# An antibody Fv against archaeal Rpo5

The starting design is an antibody Fv that lies along a helix of Rpo5, a subunit of archaeal DNA-directed RNA polymerase. All structures and binding effects described here are inferred by computation, not observed in experiments.

Target sequence: MKKIDPTHHELVPEHVVLEEEEVEDLLQIYNITRDKLPLIKAADPVVKAIGARPGQVVKIIRRGSPAGEAVTYRLIIK

Starting design: VH: EVQLVESGGGLVQPGGSLRLSCAASGYDFDRGRANWVRQAPGKGLEWMGWISNFFDAIIYADSVKGRFTFSLDTSKSTAYLQMNSLRAEDTAVYYCARSHKHFVLDYWGQGTLVTVSS VL: DIQMTQSPSSLSASVGDRVTITCKASQNIDDKLAWYQQKPGKAPKALIYSASNLQSGVPYRFSGSGSGTDFTLTISSLQPEDFATYYCQQGYSKAFTFGQGTKVEIK

Modelled complex:
């Protein structure tokens, strides 16, 4: 059975793993704690495809809407 | 070899405008923050703010809001400081500096002098 | 806005002296404090990050301590090249702040 690489589908947003120091920047900039981040499961197909693990944070970039580019950050959990 | 090089300083009359440049090399310009810091003659360091491409965010110190604007050209790895309505008290050496890890300004340019005088 | 206050504003010392400079924050900043050295006509140079961690290439006679609101930079045995102005900086908030500086002069 052929595997689908979700990172190359046109409807799948770009996912960028933050360095730990960038996570600290994110939390400072938004004045929040890690537990306030929206969540994403480690089992998520895109998370698995990029090799990201629980405890890391991903930047998710959605393009191609009439409103332009939308960015969110999510904490990876089990 | 991380390098930052400021340019564009000089003599300008009160009420004038000036754009400073900070050319960066030796690191991924997209993933740090470019900071501007100034130092008036004989005075201490004054943090002016930073700009981040990665977070699409800009923070200005209160002392410079409204008259000064930060921008980036990531294709040239260059940060810009646009200064308008300049006053004598804006006379200073202007530094750009990187922050990327541990909230420290780990690399600095050598500075460019701006003199605001009639 | 987090105010950073250094003490003393200046000091005179001899080569070989132990020098201590303090920095006090107007609120808790955890360990988010850096120290810088600046010589006349030069850009500042980072010495210490996260209150106590030495930047690469900085001599071991420099050390930092503290957390919360009270921080100290120590030079264990002052050398001729250490005569300079020293600044602390908080990185706890997204709006960074420097202390006013401490000038270390030769006696």
């Amino acid at each position: 059975m052929k595997k689908i690489d979700p990172t190359h589908h046109e409807l799948v947003p770009e996912h960028v793993v933050l360095e730990e120091e960038e996570v600290e920047d994110l939390l400072q900039i938004y004045n929040i704690t890690r537990d306030k981040l929206p969540l994403i499961k480690a089992a998520d197909p895109v998370v698995k495809a990029i090799g990201a693990r629980p405890g890391q944070v991903v930047k998710i970039i959605r393009r191609g809407s009439p409103a332009g580019e939308a960015v969110t950050y999510r904490l990876i959990i089990k | 070899e991380v390098q930052l090089v400021e340019s564009g300083g000089g003599l300008v009359q009160p009420g004038g405008s000036l754009r400073l440049s900070c050319a960066a090399s030796g690191y991924d310009f997209d993933r740090g923050r470019a900071n501007w810091v100034r130092q008036a003659p004989g005075k201490g360091l004054e943090w002016m703010g930073w700009i981040s491409n990665f977070f699409d965010a800009i923070i200005y110190a209160d002392s410079v809001k409204g008259r000064f604007t930060f921008s980036l050209d990531t294709s040239k790895s260059t940060a810009y400081l646009q200064m308008n309505s300049l006053r004598a008290e804006d006379t200073a050496v202007y530094y750009c500096a990187r922050s990327h890890k541990h909230f420290v300004l780990d690399y600095w340019g050598q500075g460019t002098l701006v003199t605001v005088s009639s | 806005d987090i105010q950073m206050t250094q003490s003393p504003s200046s000091l005179s010392a001899s080569v070989g002296d132990r020098v201590t400079i303090t920095c006090k924050a107007s609120q808790n900043i955890d360990d988010k404090l850096a120290w810088y050295q600046q010589k006349p006509g030069k850009a500042p140079k980072a010495l210490i990050y996260s209150a106590s961690n030495l930047q690469s290439g900085v001599p071991y006679r420099f050390s930092g301590s503290g957390s919360g609101t009270d921080f100290t930079l120590t030079i264990s045995s002052l050398q001729p090249e250490d005569f300079a102005t020293y600044y602390c900086q908080q990185g706890y908030s997204k709006a960074f702040t420097f202390g006013q500086g401490t000038k270390v002069e030769i006696k």

Numbering runs sequentially along each chain. Binder residues are labelled VH or VL, and all others belong to the target.

The target helix presents acidic Glu21, Glu22, Glu24 and Asp25, followed by Leu26, Gln28, Ile29 and Tyr30. In CDR-H1, VH Arg31 forms a salt bridge with Glu22 and a hydrogen bond to the Val17 backbone, while VH Arg33 pairs with Asp25 and bonds to Gln28. In CDR-H2, VH Trp50 rests on Ile29, and VH Phe54 and Phe55 sit where the helix meets neighbouring strands. CDR-H3 runs from Glu19 to Gln28, and CDR-L3 meets Gln28 and Ile29.

## The helix face and CDR-H2

Trial 1 makes the edits VH p.Arg33Glu, p.Phe54Val and p.His100Tyr. The predicted hold on the target is far looser. No reliable pose emerges, so only the old contacts offer clues. Glutamate replaces the salt-bridge partner of Asp25 with a like charge, and valine shrinks a side chain that covered Val16, Leu18, Glu22 and Lys59. VH His100 had bonded to Glu19. Charge repulsion is a plausible cause, but it is not isolated.

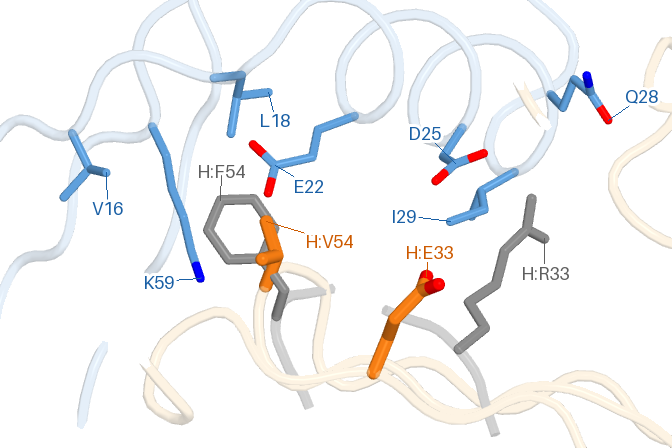
VH p.Phe54Val and p.Arg33Glu near target Leu18, Glu22 and Asp25, with old side chains gray, new ones orange and target residues blue. The close-ups each come from a single predicted structure, whose polar contacts are dashed; only those that persist from model to model count as bonds in the text.

Trial 2 brings VH p.Arg33Phe and p.Phe55His with VL p.Phe96Trp, and computed affinity drops steeply. Again the complex cannot be modelled with confidence. The charge facing Asp25 is gone, and a smaller, polar ring replaces one that packed against Glu22, Asp25, Leu26, Ile29 and Tyr73. VL Phe96 had only grazed Gln28.

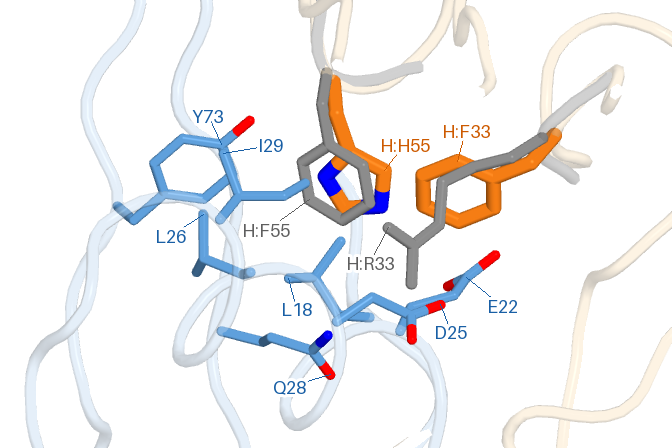
VH p.Phe55His and p.Arg33Phe beside target Asp25, Leu26, Ile29 and Tyr73.

In trial 3, VH p.Phe55Leu with p.Phe103Trp is predicted to weaken binding. Leucine is hydrophobic but only brushes the surface the ring covered. In CDR-H3, VH Trp103 exchanges packing on Gln28 for packing on Glu21 and a hydrogen bond to Asp25, while VH Trp50 loses Ile29. The new bond apparently does not repay the lost packing.

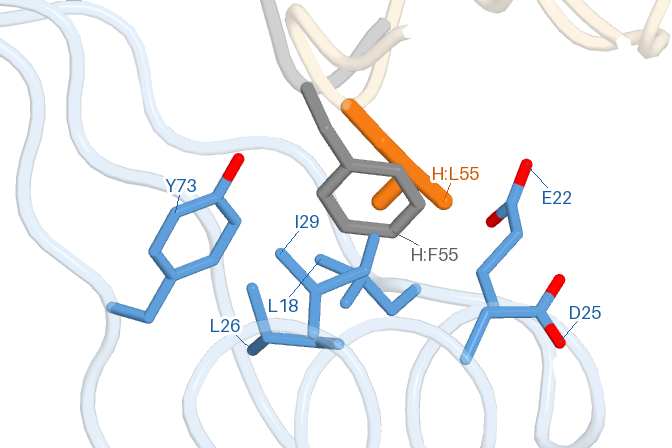
VH p.Phe55Leu against target Glu22, Asp25, Ile29 and Tyr73.

Trial 4 pairs VH p.Phe55Tyr with VL p.Lys94Leu and is predicted to bind more weakly than the parent sequence, the best design so far. Tyrosine keeps the helix packing, though not that on Tyr73, and adds hydrogen bonds to Asp25 and, through backbone, Tyr30. Leucine lies on Gln28 and Ile29 as lysine did. These contacts do not explain the decline, although VH Arg33 loses Gln28, VH His100 loses Glu19, and a positive charge is removed opposite an acidic target surface.

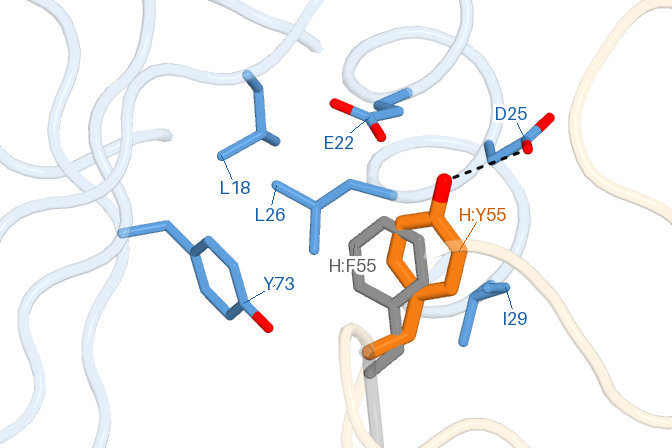
VH p.Phe55Tyr beside target Asp25, Leu26 and Ile29.

The trial 5 variant, VH p.Phe55Met with VL p.Phe96Tyr, is expected to lose affinity. Methionine retains the helix contacts but not Tyr73, and VL Tyr96 stays marginal at Gln28. A flexible chain may fill this site less well than a rigid ring.

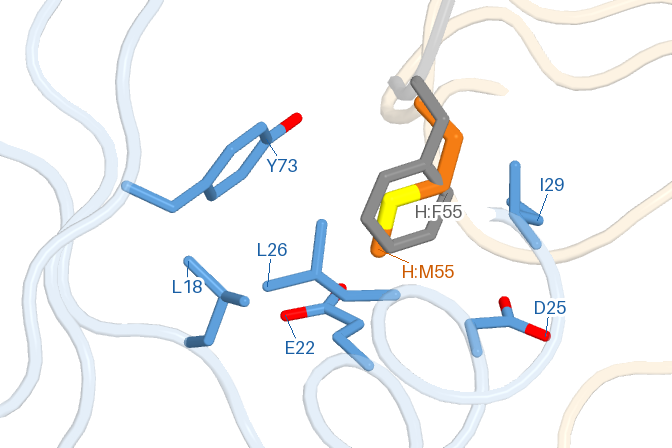
VH p.Phe55Met among target Glu22, Leu26, Ile29 and Tyr73.

## The surrounding loops and the strand edge

If the binder acquires VH p.Arg31Pro and p.Phe103Tyr, as in trial 6, the modelled complex is much less stable. Proline cannot reproduce arginine's salt bridge to Glu22 or its bond to the Val17 backbone, and VH Phe54 loses Val16. VH Tyr103 keeps Gln28 and gains hydrogen bonds to Asp25 and the helix backbone, which makes proline the likelier cause.

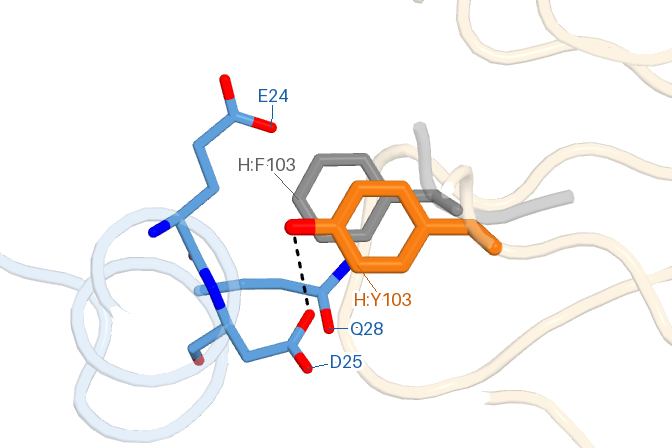
VH p.Phe103Tyr near target Glu24, Asp25 and Gln28.

Trial 7 edits CDR-L3 with VL p.Lys94Asn and p.Phe96His. The computed grip on the target is looser. The shorter asparagine hardly reaches Gln28 and Ile29, and histidine makes no lasting contact. Lysine's long hydrocarbon stem probably supplies useful packing, though the leucine variant suggests that packing alone may not suffice.

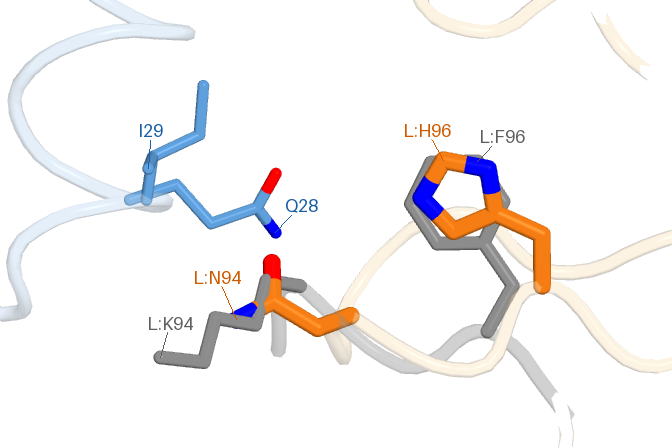
VL p.Lys94Asn and p.Phe96His opposite target Gln28 and Ile29.

Where trial 8 introduces VH p.Arg31Leu and p.Phe54Tyr with VL p.Phe96Gly, predicted affinity falls sharply. There is no dependable pose to inspect. Leucine cannot pair with Glu22, tyrosine brings a hydroxyl to a site lined partly by Val16 and Leu18, and glycine may loosen CDR-L3. Any of these could contribute.

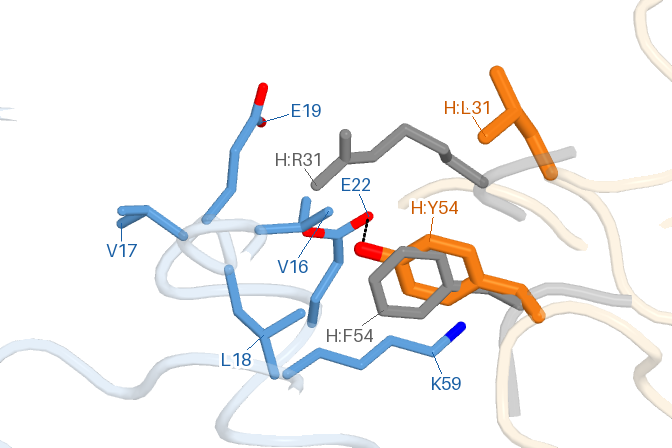
VH p.Phe54Tyr and p.Arg31Leu near target Val17, Leu18 and Glu22.

Trial 9, VH p.Arg31Lys and p.Phe54Thr with VL p.Phe96Ile, is predicted to weaken binding greatly. The binder again finds no trustworthy placement. Lysine keeps the charge but lacks the broad guanidinium group that can serve both Glu22 and the Val17 backbone, and threonine offers Leu18 little hydrophobic surface. Keeping that charge is not enough in this combination.

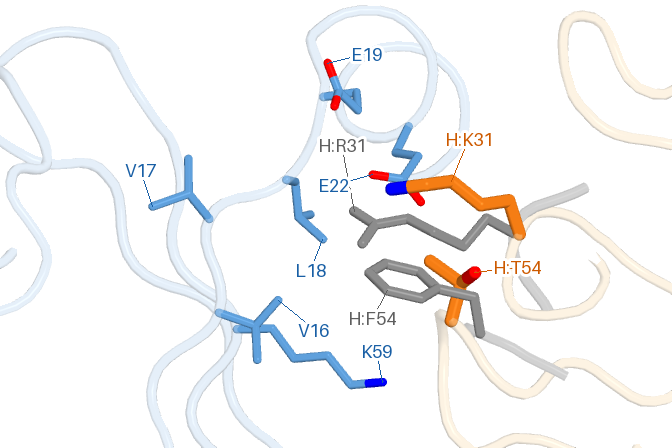
VH p.Phe54Thr and p.Arg31Lys near target Val17, Leu18, Glu22 and Lys59.

## Around Asp25 and Ile29

Trial 10, VH p.Phe55Gln with VL p.Tyr92Gln, is expected to bind far more weakly than the parent sequence. VH Gln55 bonds to Tyr73 and the Glu22 backbone and still touches Asp25 and Ile29, but gives up Leu26. VL position 92 remains peripheral to Gln28. Polar bonds seem a poor substitute for a ring buried against the helix.

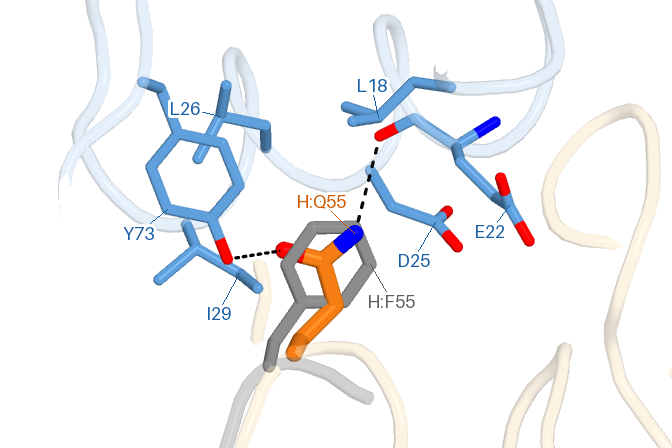
VH p.Phe55Gln beside target Glu22, Leu26 and Tyr73.

The trial 11 variant carries VH p.Asp56Asn and p.Phe103His with VL p.Tyr92Thr, and is expected to gain affinity. VH Asp56 had no stable contact, whereas asparagine makes a backbone hydrogen bond with Tyr30. VH His103 trades packing on Glu24 and Gln28 for a bond to Asp25, and VL Thr92 sits clear of the target.

CDR-H2 also gains backbone bonds from VH Asn53 to Lys59, VH Phe54 to Tyr73 and VH Phe55 to Tyr30, while shedding packing on Val16 and Tyr73. Removing a negative charge may help the loop settle, but no edit can be credited alone. Tryptophan and tyrosine at VH 103 also bonded to Asp25, in variants that fared worse. All three edits enter the parent sequence.

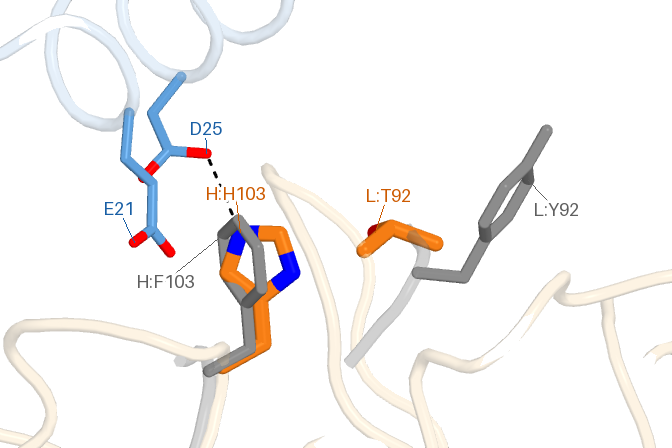
VH p.Phe103His and VL p.Tyr92Thr with target Glu21 and Asp25, the old binder superimposed on the new pose.

With VH p.Phe55Val and VL p.Ser93Arg in trial 12, the complex is computed to be much less stable. Valine keeps only Glu22 of the ring's packing partners and loses the backbone bonds to Tyr30 and Tyr73. In the parent sequence, VL Ser93 bonds to Asp25 and fits against Gln28, but arginine merely skims Gln28. VH His103 loses Asp25 too. Added positive charge seems of little use when it finds no partner.

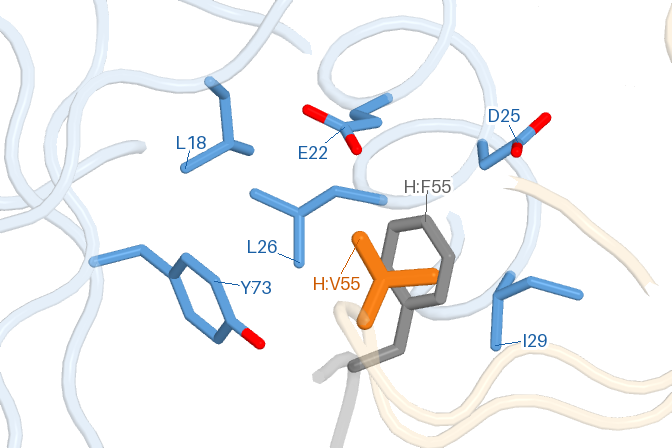
VH p.Phe55Val facing target Glu22, Leu26, Ile29 and Tyr73.

Trial 13 makes the edits VH p.Trp50Tyr and VL p.Ser93Val. The modelled hold is far looser, and the binder shifts. VH Tyr50 bonds to Asp25 instead of covering Ile29, while valine, lacking serine's hydroxyl, moves to Glu24. VH Arg33 picks up Glu21 and Glu24, but CDR-H2 loses backbone bonds to Lys59 and Tyr73. One or both original residues probably help position the binder along the helix.

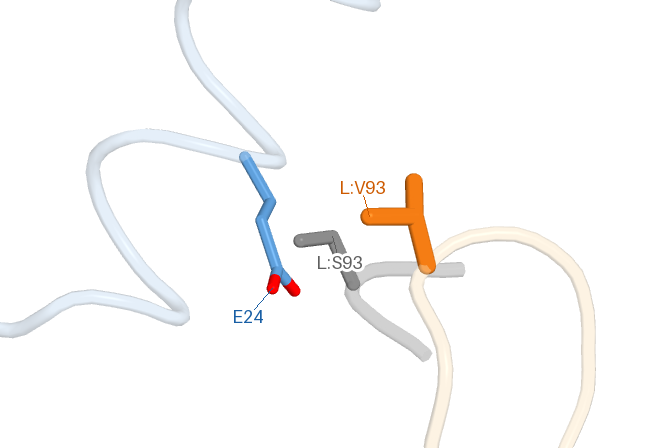
VL p.Ser93Val next to target Glu24, with the old binder superimposed on the new pose.

## CDR-H2 between helix and strands

When trial 14 installs VH p.Arg31Leu and p.Phe54Gln with VL p.Ser93Ile, predicted affinity drops steeply. VH Leu31 loses Val17 and Glu22, and VH Gln54 bonds to Glu22 but abandons Leu18 and Lys59. VL Ile93 packs on the helix without serine's bond to Asp25, and the VH Arg33 salt bridge also disappears. The target's acids are left with fewer partners, which may explain the loss.

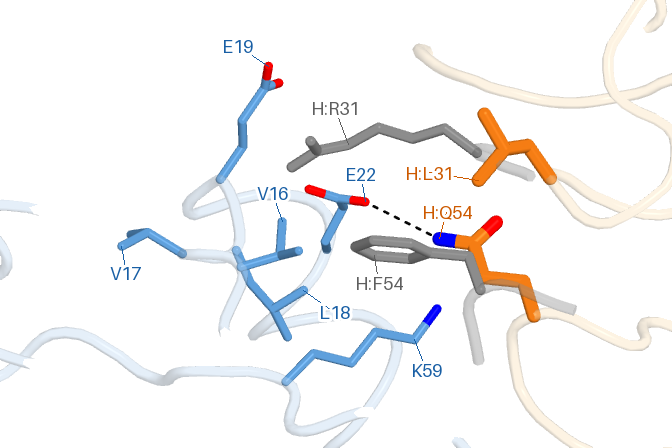
VH p.Phe54Gln and p.Arg31Leu near target Val17, Leu18 and Glu22.

In trial 15, VH p.Phe54Ile with p.Phe55Tyr is predicted to strengthen binding. Isoleucine gives up Glu22 and Lys59 but keeps the packing on Leu18 and the backbone bond to Tyr73, while VH Asn53 adds a bond to Lys59. Tyrosine preserves the ring's contacts and adds a hydrogen bond to Asp25.

The same tyrosine accompanied a decline in trial 4, with a different partner edit and parent sequence. Its value may depend on context, or the gain may come from isoleucine. Both edits are carried forward.

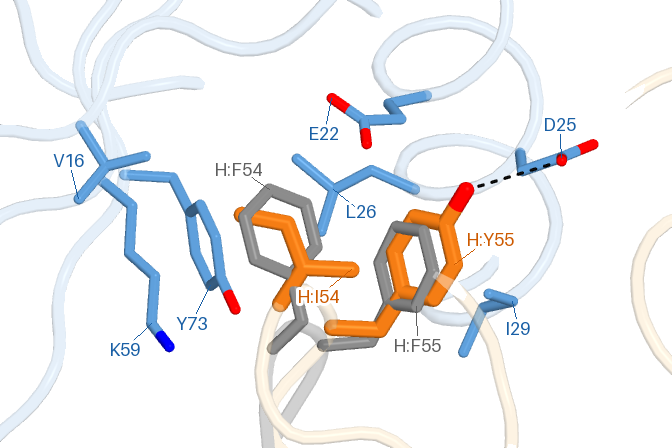
VH p.Phe55Tyr and p.Phe54Ile among target Glu22, Asp25, Ile29, Lys59 and Tyr73.

Trial 16, VH p.Asn56Tyr, p.Ala57Ile and p.Lys101Tyr, is predicted to bind less tightly than the parent sequence. VH Tyr56 repeats asparagine's backbone bonds to Tyr30 and Tyr73 and its packing on Val71. Isoleucine presses on Ile29 and Tyr30, which alanine scarcely reached. However, VH Tyr101 replaces a salt bridge to Glu19 with a neutral hydrogen bond and packing, and VH Tyr55 loses its bond to Asp25. Those losses may outweigh the added surface.

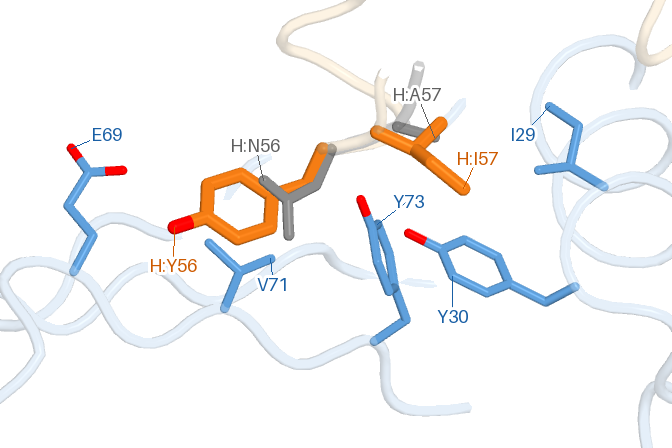
VH p.Asn56Tyr and p.Ala57Ile beside target Ile29, Tyr30, Val71 and Tyr73.

## What Rpo5 wants from a binder

The best design overall comes from trial 15, with a confidently modelled interface and better predicted binding than the start. It carries VH p.Phe54Ile, p.Phe55Tyr, p.Asp56Asn and p.Phe103His, plus VL p.Tyr92Thr.

Final design: VH: EVQLVESGGGLVQPGGSLRLSCAASGYDFDRGRANWVRQAPGKGLEWMGWISNIYNAIIYADSVKGRFTFSLDTSKSTAYLQMNSLRAEDTAVYYCARSHKHHVLDYWGQGTLVTVSS VL: DIQMTQSPSSLSASVGDRVTITCKASQNIDDKLAWYQQKPGKAPKALIYSASNLQSGVPYRFSGSGSGTDFTLTISSLQPEDFATYYCQQGTSKAFTFGQGTKVEIK

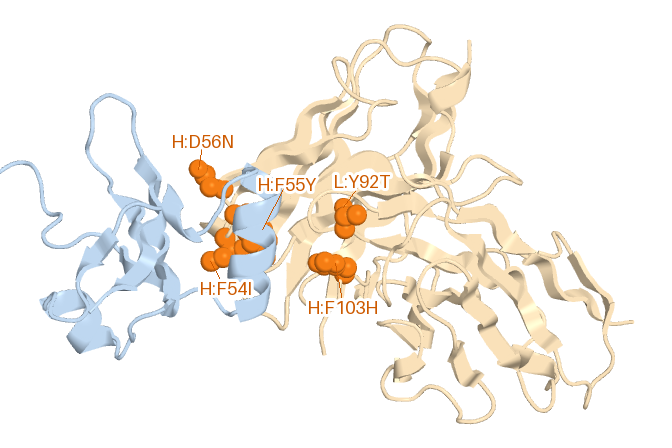
The final complex, with the target pale blue, the binder pale orange and side chains that differ from the start as orange spheres.

Every trial combines edits, so preferences at single positions are inferences. The predictions favor phenylalanine or tyrosine at VH 55 against the helix, and a sizeable hydrophobic residue at VH 54 over Leu18. They favor a CDR-H2 with neutral VH Asn56 and backbone bonds to Tyr30, Lys59 and Tyr73. VH Trp50 and VL Lys94 cover Ile29.

Around this core, the favored design gives the target's acids well-placed partners. VH Arg31 meets Glu22, VH Lys101 meets Glu19, and Asp25 is held by VH Arg33, Tyr55 and His103 together with VL Ser93.

The predictions argue against replacing either CDR-H1 arginine, putting aliphatic or strongly polar side chains at VH 55, using polar ones at VH 54, or enlarging VL Ser93. They also disfavor adding bulk or new hydrogen bonds at the expense of established packing and salt bridges.